Student: The target is an ArsR-family transcriptional regulator from Actinomycetes, and the binder is a 70-residue minibinder. Both the structures and the effects we discuss are computed from models of the interface, not measured.
Target sequence: MVHDVVLDRVFSALSDATRRAIITRLGEGPATIGELAEPAGMTLTGMKKHVQVLEDAGLVVTEKVGRSRQCRIGAERLDDAMAWISFYQRLWERRLDGLDAYFTLQKGREK
Starting binder, our first reference: NKNAAKLLVAAFLAFAIIFASRFFERLQRLFEENGEEEVLEKLTEEEKKQYERSKEIMRSFEKDFEEAAQ

Folding the sequences together gives this model.
């Protein structure tokens, strides 16, 4: 299911503190992989992996500008991700309410 | 514009954490009140995955908070 795949990628991407820090930094403006890696004390290869996870989740966009690769927040995709999370929140609340009711009725029947 | 992007990022992160914590908390209550096996039997595989992801986010956040307090 398409919505489940998007939510899975976003939550998986956000489960890492380094990736949350990258998103916060990119909220201040674009940066190259090198500019992200240096303050983090990370190799270029390590930072590229984190950025790829964020890009696959749609939270970051990369593009070549001359000889460097620049990263920036995917603002439209971020809005989309928030809308999907909101939609899922509503589905989940209804689902959990239903489970709550099911178990409540089951306990009453067992008396 | 620049400030808008910072606010969007901050709101997104806060929203995702709040959402994950609500999932985790509600499922934990169901587990405690009705038994873990019984509740898991009613969940789809996708729902179980979402629960595990919410745990991962919350655990990661707790780790960050502990390190910042050092």
């Amino acid at each position: 299911m398409v919505h489940d795949v998007v939510l899975d990628r976003v939550f998986s991407a956000l489960s890492d503190a380094t990736r949350r820090a990258i998103i916060t930094r990119l909220g201040e403006g674009p940066a190259t992989i090198g500019e992200l890696a240096e303050p983090a004390g990370m190799t270029l290869t390590g930072m590229k992996k984190h950025v790829q996870v964020l890009e696959d989740a749609g939270l970051v966009v990369t593009e070549k500008v001359g000889r460097s690769r620049q990263c920036r927040i995917g603002a439209e995709r971020l809005d989309d991700a928030m809308a999907w999370i909101s939609f899922y929140q509503r589905l989940w609340e209804r689902r959990l309410d239903g489970l709550d009711a099911y178990f409540t009725l089951q306990k009453g029947r067992e008396k | 514009n620049k400030n808008a992007a910072k606010l969007l990022v901050a709101a997104f992160l806060a929203f995702a954490i709040i959402f994950a914590s609500r999932f985790f908390e509600r499922l934990q209550r169901l587990f405690e009140e009705n038994g873990e096996e019984e509740v898991l039997e009613k969940l789809t595989e996708e729902e179980k995955k979402q629960y595990e992801r919410s745990k991962e986010i919350m655990r990661s956040f707790e780790k960050d908070f502990e390190e910042a307090a050092q």
The first candidate carries two mutations, V9→H in helix 1 and E38→R in helix 2. Do they leave predicted binding intact?

Tutor: No, they are predicted to impair it badly, so the reference stays. In the reference, the binder's V9 sits against the target's I23, G27 and I73, while E38 lies against F103. The model can't place either new side chain reliably, so there are no new contacts to read. Polar histidine probably suits V9's greasy surroundings poorly, but the two mutations can't be separated here.

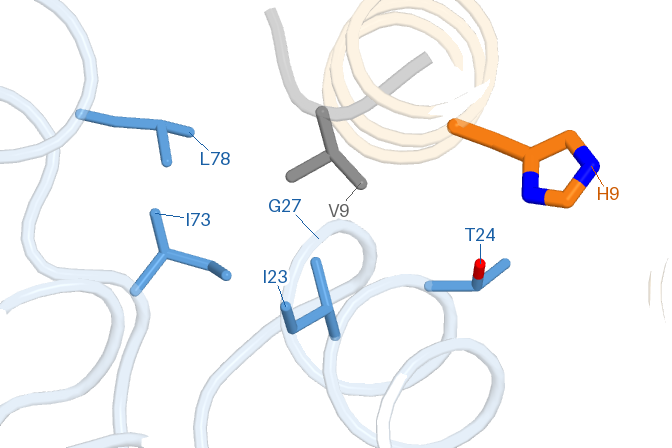
V9→H laid onto the reference's pose, with the old side chain in gray, the new one in orange and the target's I23, T24, G27, I73 and L78 in blue. Throughout, dashed lines are the polar contacts of just the one model drawn; the text follows the consensus of the predictions, so the two can differ.

Student: Next is E46→N, in helix 3. Rate it: does it help, hurt or do nothing?

Tutor: Neutral, by prediction, and the reference is unchanged. E46 rests against the target's D4, an acid beside an acid. N46 is uncharged and hydrogen-bonds to D4 instead. That looks friendlier, yet no gain is predicted. Elsewhere, R26 gains a hydrogen bond to the backbone of E93, while E47 loses its packing against R95.

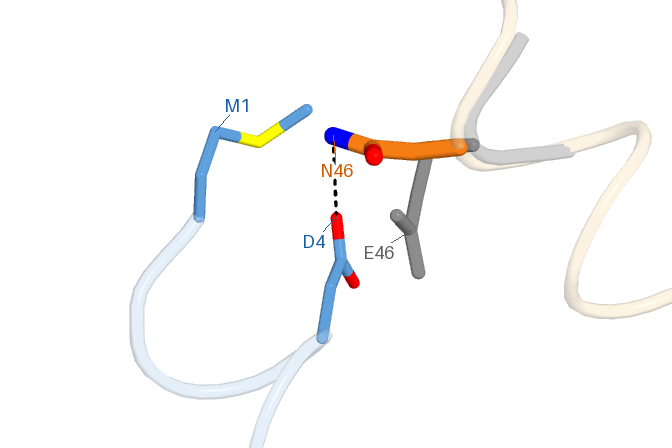
E46→N in helix 3, shown with the target's M1 and D4.

Student: The next candidate pairs A16→L, in helix 1, with N34→Y, at the end of that helix. Is this a neutral change as far as predicted binding goes?

Tutor: No, it's predicted to be beneficial, so both mutations join the reference. A16 only grazes the target's F11 and L14; L16 packs against both, and V10 too. N34 touches F103 and hydrogen-bonds to K107. Y34 keeps contact with both residues, adds packing on D100, and hydrogen-bonds to D100 and T104. A likely reason is that the larger side chains fill more of the surface, with tyrosine's hydroxyl serving the polar part. The two came together, so neither gets sole credit.

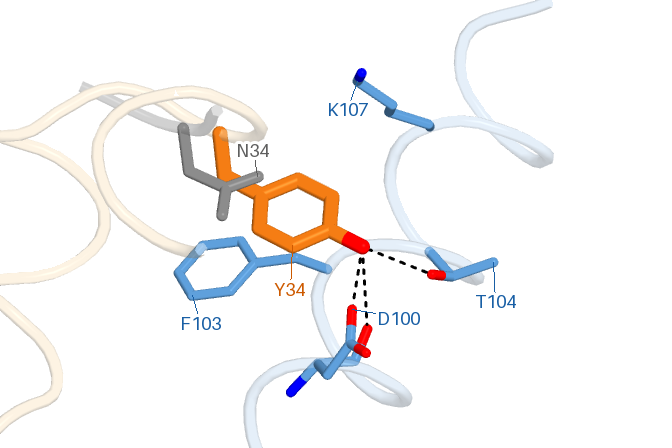
N34→Y in helix 1, shown with the target's D100, F103, T104 and K107.

Student: On that new reference, does A20→V in helix 1 leave predicted binding intact?

Tutor: No, it is predicted to impair it. A20 lightly touches the target's F11, but V20 makes no lasting contact. Nearby, F12 and L16 both lose V10, and L13 loses I23. Perhaps the added bulk disturbs how the helix settles, though that is an inference. The reference stays.

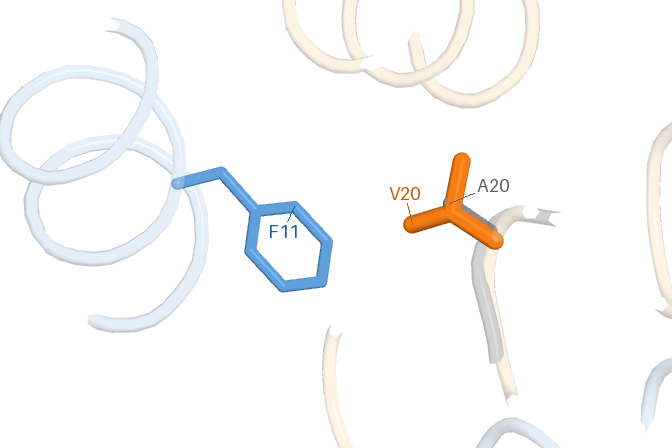
A20→V in helix 1, shown with the target's F11.

Student: Now A11→M in helix 1 together with E38→M in helix 2. Helps, hurts, or neutral?

Tutor: Neutral, by prediction; neither is carried forward. A11 brushes the target's M82, and M11 finds no stable partner. E38 and M38 both pack on F103, so the contact there survives the loss of charge. As the pair was tested together, small opposing effects could be hidden.

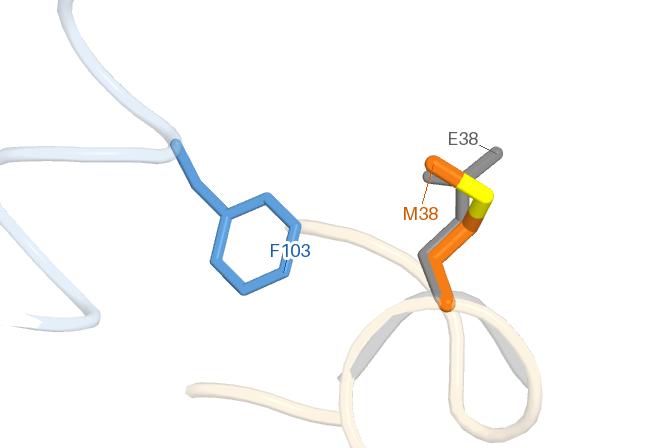
E38→M in helix 2, shown with the target's F103.

Student: Is L27→N, in helix 1, a neutral change for predicted binding?

Tutor: No, it's predicted to be detrimental. L27 lies by the target's L96, and N27 still packs there, so the contact itself isn't lost. The likelier problem is its character: a polar amide is a poorer partner for leucine than another greasy side chain. L13 also loses I23, and F19 loses Y88. The reference keeps L27.

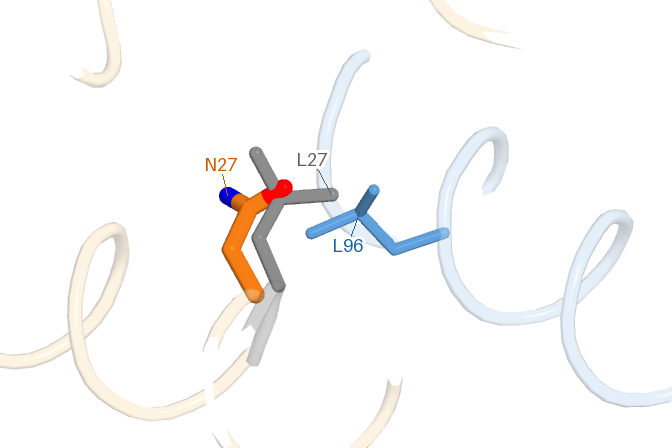
L27→N in helix 1, shown with the target's L96.

Student: D64→A is in helix 3. Does it leave predicted binding intact?

Tutor: Yes, and it is predicted to improve it, so A64 enters the reference. The contacts don't explain this. D64 forms a salt bridge with the target's R20, whereas A64 merely grazes it. K49 also loses a salt bridge with D8, and E46 shifts its packing from D4 to Y88. A visible salt bridge, then, isn't always worth its place in the model's judgment.

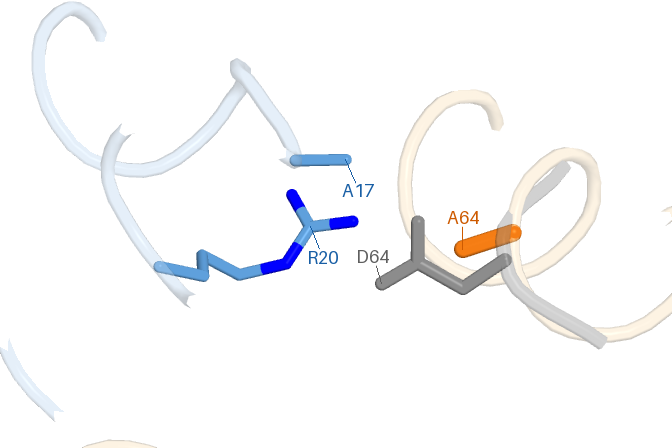
D64→A in helix 3, shown with the target's A17 and R20.

Student: With A64 in place, the next candidate has L43→D, in the loop before helix 3, and K49→H, within that helix. How would you rate them: helpful, harmful or neutral?

Tutor: Harmful, and by a large predicted margin. L43 skims the target's R95 and L99, while K49 forms a salt bridge with D4. Neither replacement is placed with confidence, so the new contacts are unknown. Histidine is usually a weaker positive partner for an acid than lysine, which may contribute, but the pair can't be untangled. The reference stands.

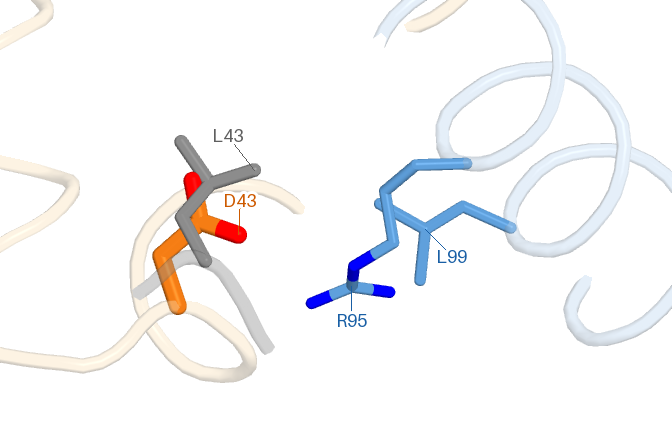
L43→D laid onto the reference's pose, shown with the target's R95 and L99.

Student: Is F15→K in helix 1, combined with Q50→R in helix 3, neutral for predicted binding?

Tutor: No, it's strongly detrimental in the prediction. F15 packs against the target's M82, I85 and S86. K15 still reaches all three, with a hydrogen bond to S86, but puts a charge where an aromatic ring sat. Q50 leans on Y88; R50 turns to W92 and D4, forming a salt bridge with D4. This candidate alone can't say which mutation costs more. Neither is kept.

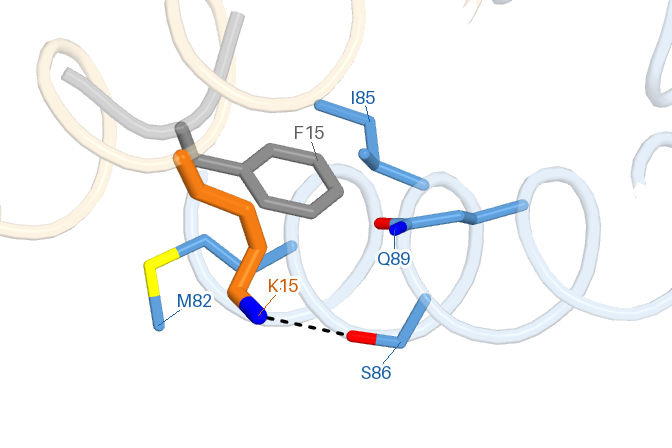
F15→K in helix 1, shown with the target's M82, I85, S86 and Q89.

Student: R26→K, in helix 1, keeps the positive charge. Does it leave predicted binding intact?

Tutor: No, it is predicted to impair it severely. R26 packs on the target's W92 and L96 and forms salt bridges with both E93 and D97. K26 keeps only L96 and D97. Charge alone seems insufficient: arginine's larger charged group probably serves this mixed acidic and aromatic patch better. The reference retains R26.

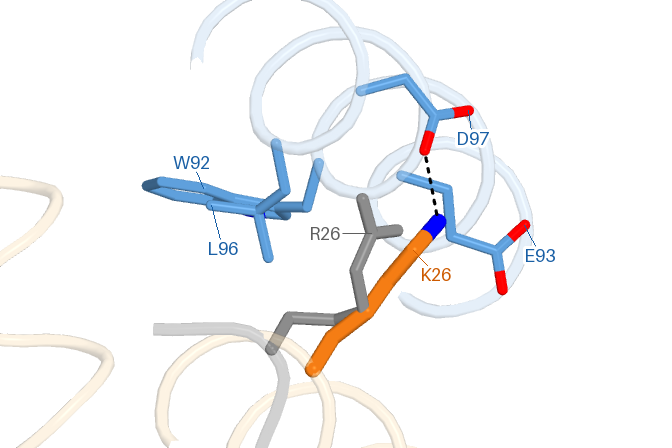
R26→K in helix 1, shown with the target's W92, E93, L96 and D97.

Student: Rate F23→M, also in helix 1: does it help, hurt or make no difference?

Tutor: It hurts, with a large predicted loss. F23 packs on the target's W92 and L96; M23 holds W92 but loses L96. Methionine is greasy too, so the missing piece is plausibly the broad aromatic ring. F23 stays in the reference.

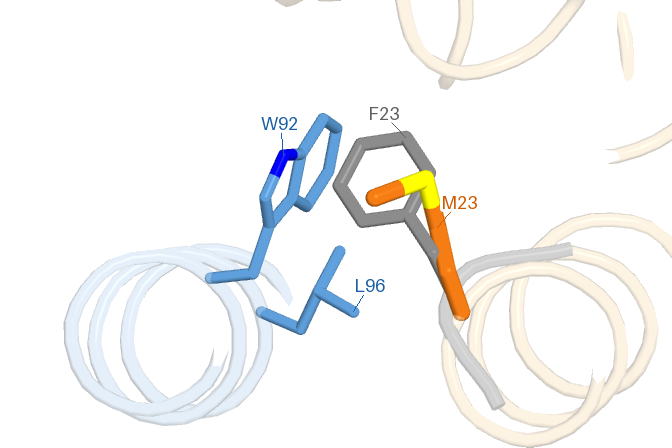
F23→M in helix 1, shown with the target's W92 and L96.

Student: Back at position 15, is F15→Q neutral as far as predicted binding goes?

Tutor: No, it's predicted to be detrimental, this time with no second mutation involved. Q15 still packs on the target's M82 and I85 and hydrogen-bonds to S86 and to the backbone of M82. Those polar bonds apparently don't repay the loss of the aromatic ring. The reference keeps F15.

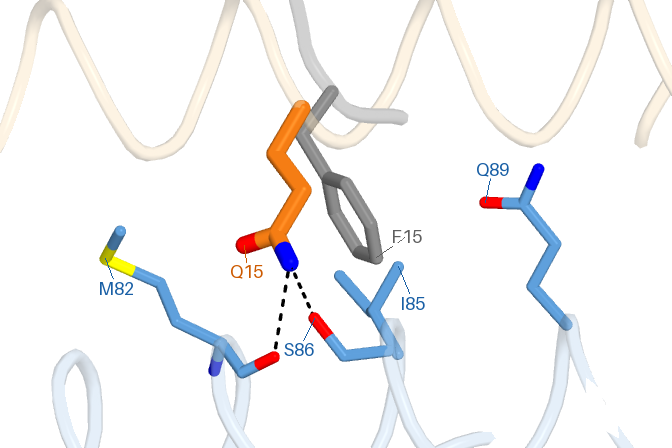
F15→Q in helix 1, shown with the target's M82, I85, S86 and Q89.

Student: And Q50→R by itself, in helix 3: does it leave predicted binding intact?

Tutor: No, it is predicted to impair it badly. R50 gains salt bridges with the target's D4 and D8, but gives up Y88. A5, F12 and L13 also lose packing contacts elsewhere. The new charge pairs evidently don't compensate in the model. This mutation alone is enough for a large predicted loss, so the share owed to F15→K in the earlier pair remains open. Q50 stays.

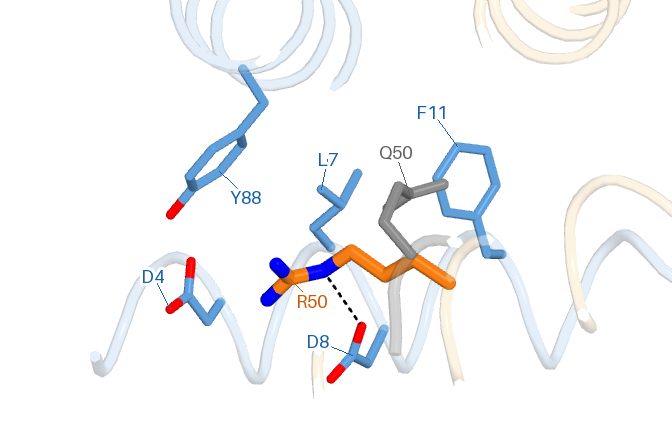
Q50→R in helix 3, shown with the target's D4, L7, D8, F11 and Y88.

Student: K49→R and A68→V, both in helix 3, come next. Helps, hurts, or neutral?

Tutor: Hurts, again by a large predicted margin. K49's salt bridge with the target's D4 disappears, as R49 finds no lasting contact, even though its charge is the same. Neither A68 nor V68 touches the target. The lost salt bridge is a tempting explanation, but the pair doesn't isolate it. The reference is unchanged.

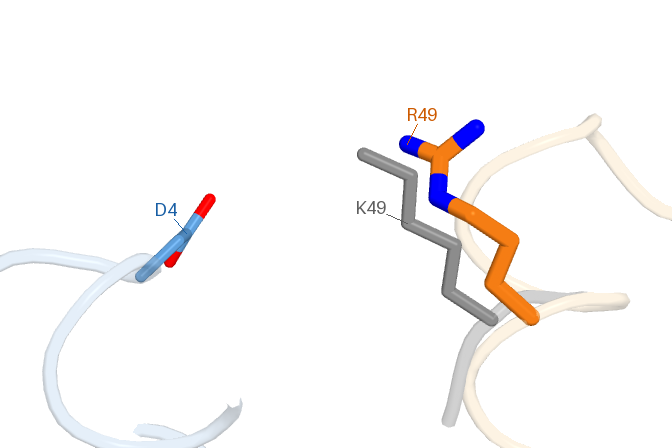
K49→R in helix 3, shown with the target's D4.

Student: Is L27→I in helix 1, joined with Q50→R in helix 3, a neutral change for predicted binding?

Tutor: No, it's predicted to be detrimental. I27 still packs on the target's L96. R50 now touches L7, F11 and Y88, hydrogen-bonds to Y88 and forms a salt bridge with D8. So arginine at 50 comes with a predicted loss even when it keeps Y88. How much L27→I matters can't be told. The reference stands.

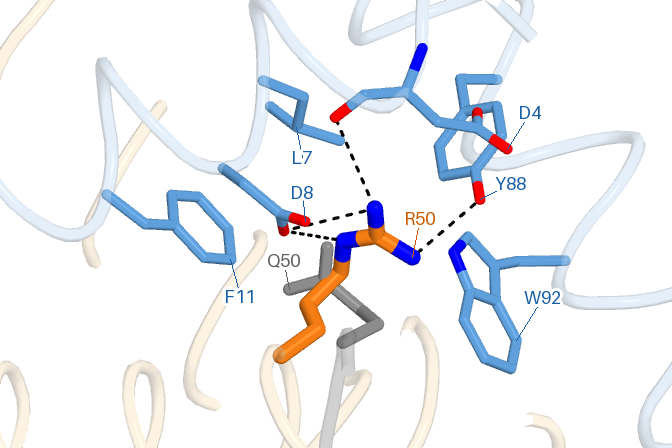
Q50→R in helix 3, shown with the target's D4, L7, D8, F11, Y88 and W92.

Student: Does A68→V, alone near the end of helix 3, leave predicted binding intact?

Tutor: No, it is predicted to impair it badly, and direct contacts can't say why: neither side chain meets the target. L13 loses I23, L16 loses V10 and E46 loses Y88, so any effect is presumably indirect. It also means the earlier pair's loss needn't come from K49→R. A68 stays.

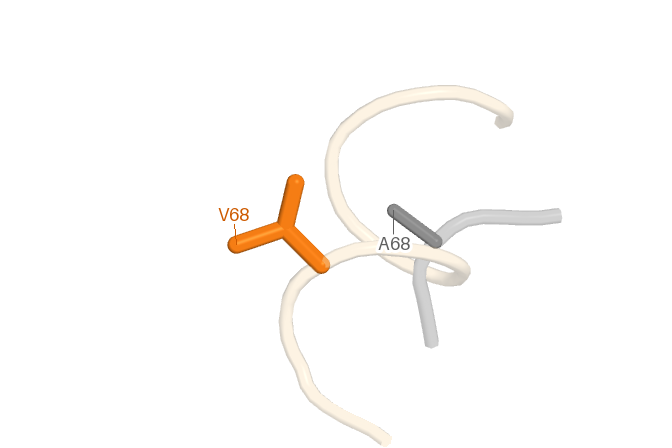
A68→V in helix 3, where no target residue is close enough to be drawn.

Student: So which design ends up best?

Tutor: The reference carrying A16→L, N34→Y and D64→A, predicted to be far better than the starting binder.
Final binder: NKNAAKLLVAAFLAFLIIFASRFFERLQRLFEEYGEEEVLEKLTEEEKKQYERSKEIMRSFEKAFEEAAQ

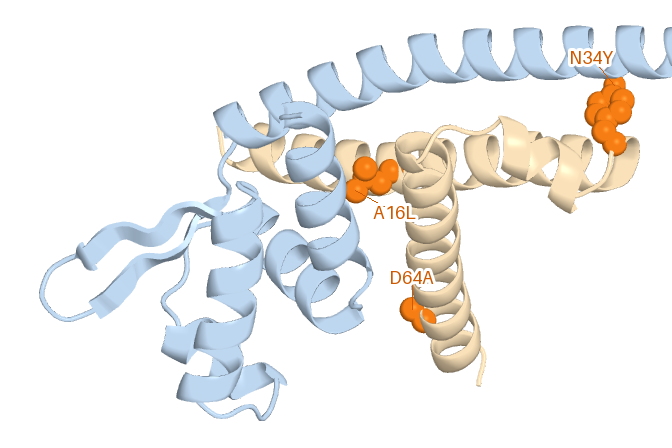
The whole complex, with the target in pale blue, the binder in pale orange and the side chains that differ from the start as orange spheres.

Student: What does this target want from a binder, then?

Tutor: The predictions favor a greasy helix 1. F12, F15, L16, F19 and F23 cover the target's hydrophobic stretch from V10, F11 and L14 to M82, I85, W92 and L96. Keep aromatic rings at 15 and 23, and a greasy side chain at 27, where asparagine fares worse. Small residues suit 20 and 68, since valine loses at both.

Around that core, charge has to be placed precisely. R26 meets E93 and D97, and lysine is no substitute. K49 pairs with D4, though its importance is unproven because its replacements always came with another mutation. At the end of helix 1, Y34 offers both a ring and a hydroxyl to D100, F103, T104 and K107, a promising choice that was tested only alongside L16.

Avoid arginine at 50, despite the nearby acids, and don't keep a salt bridge for its own sake: losing D64's is predicted to help. Positions 38 and 46 look more tolerant, as E38→M (paired with A11→M) and E46→N change little.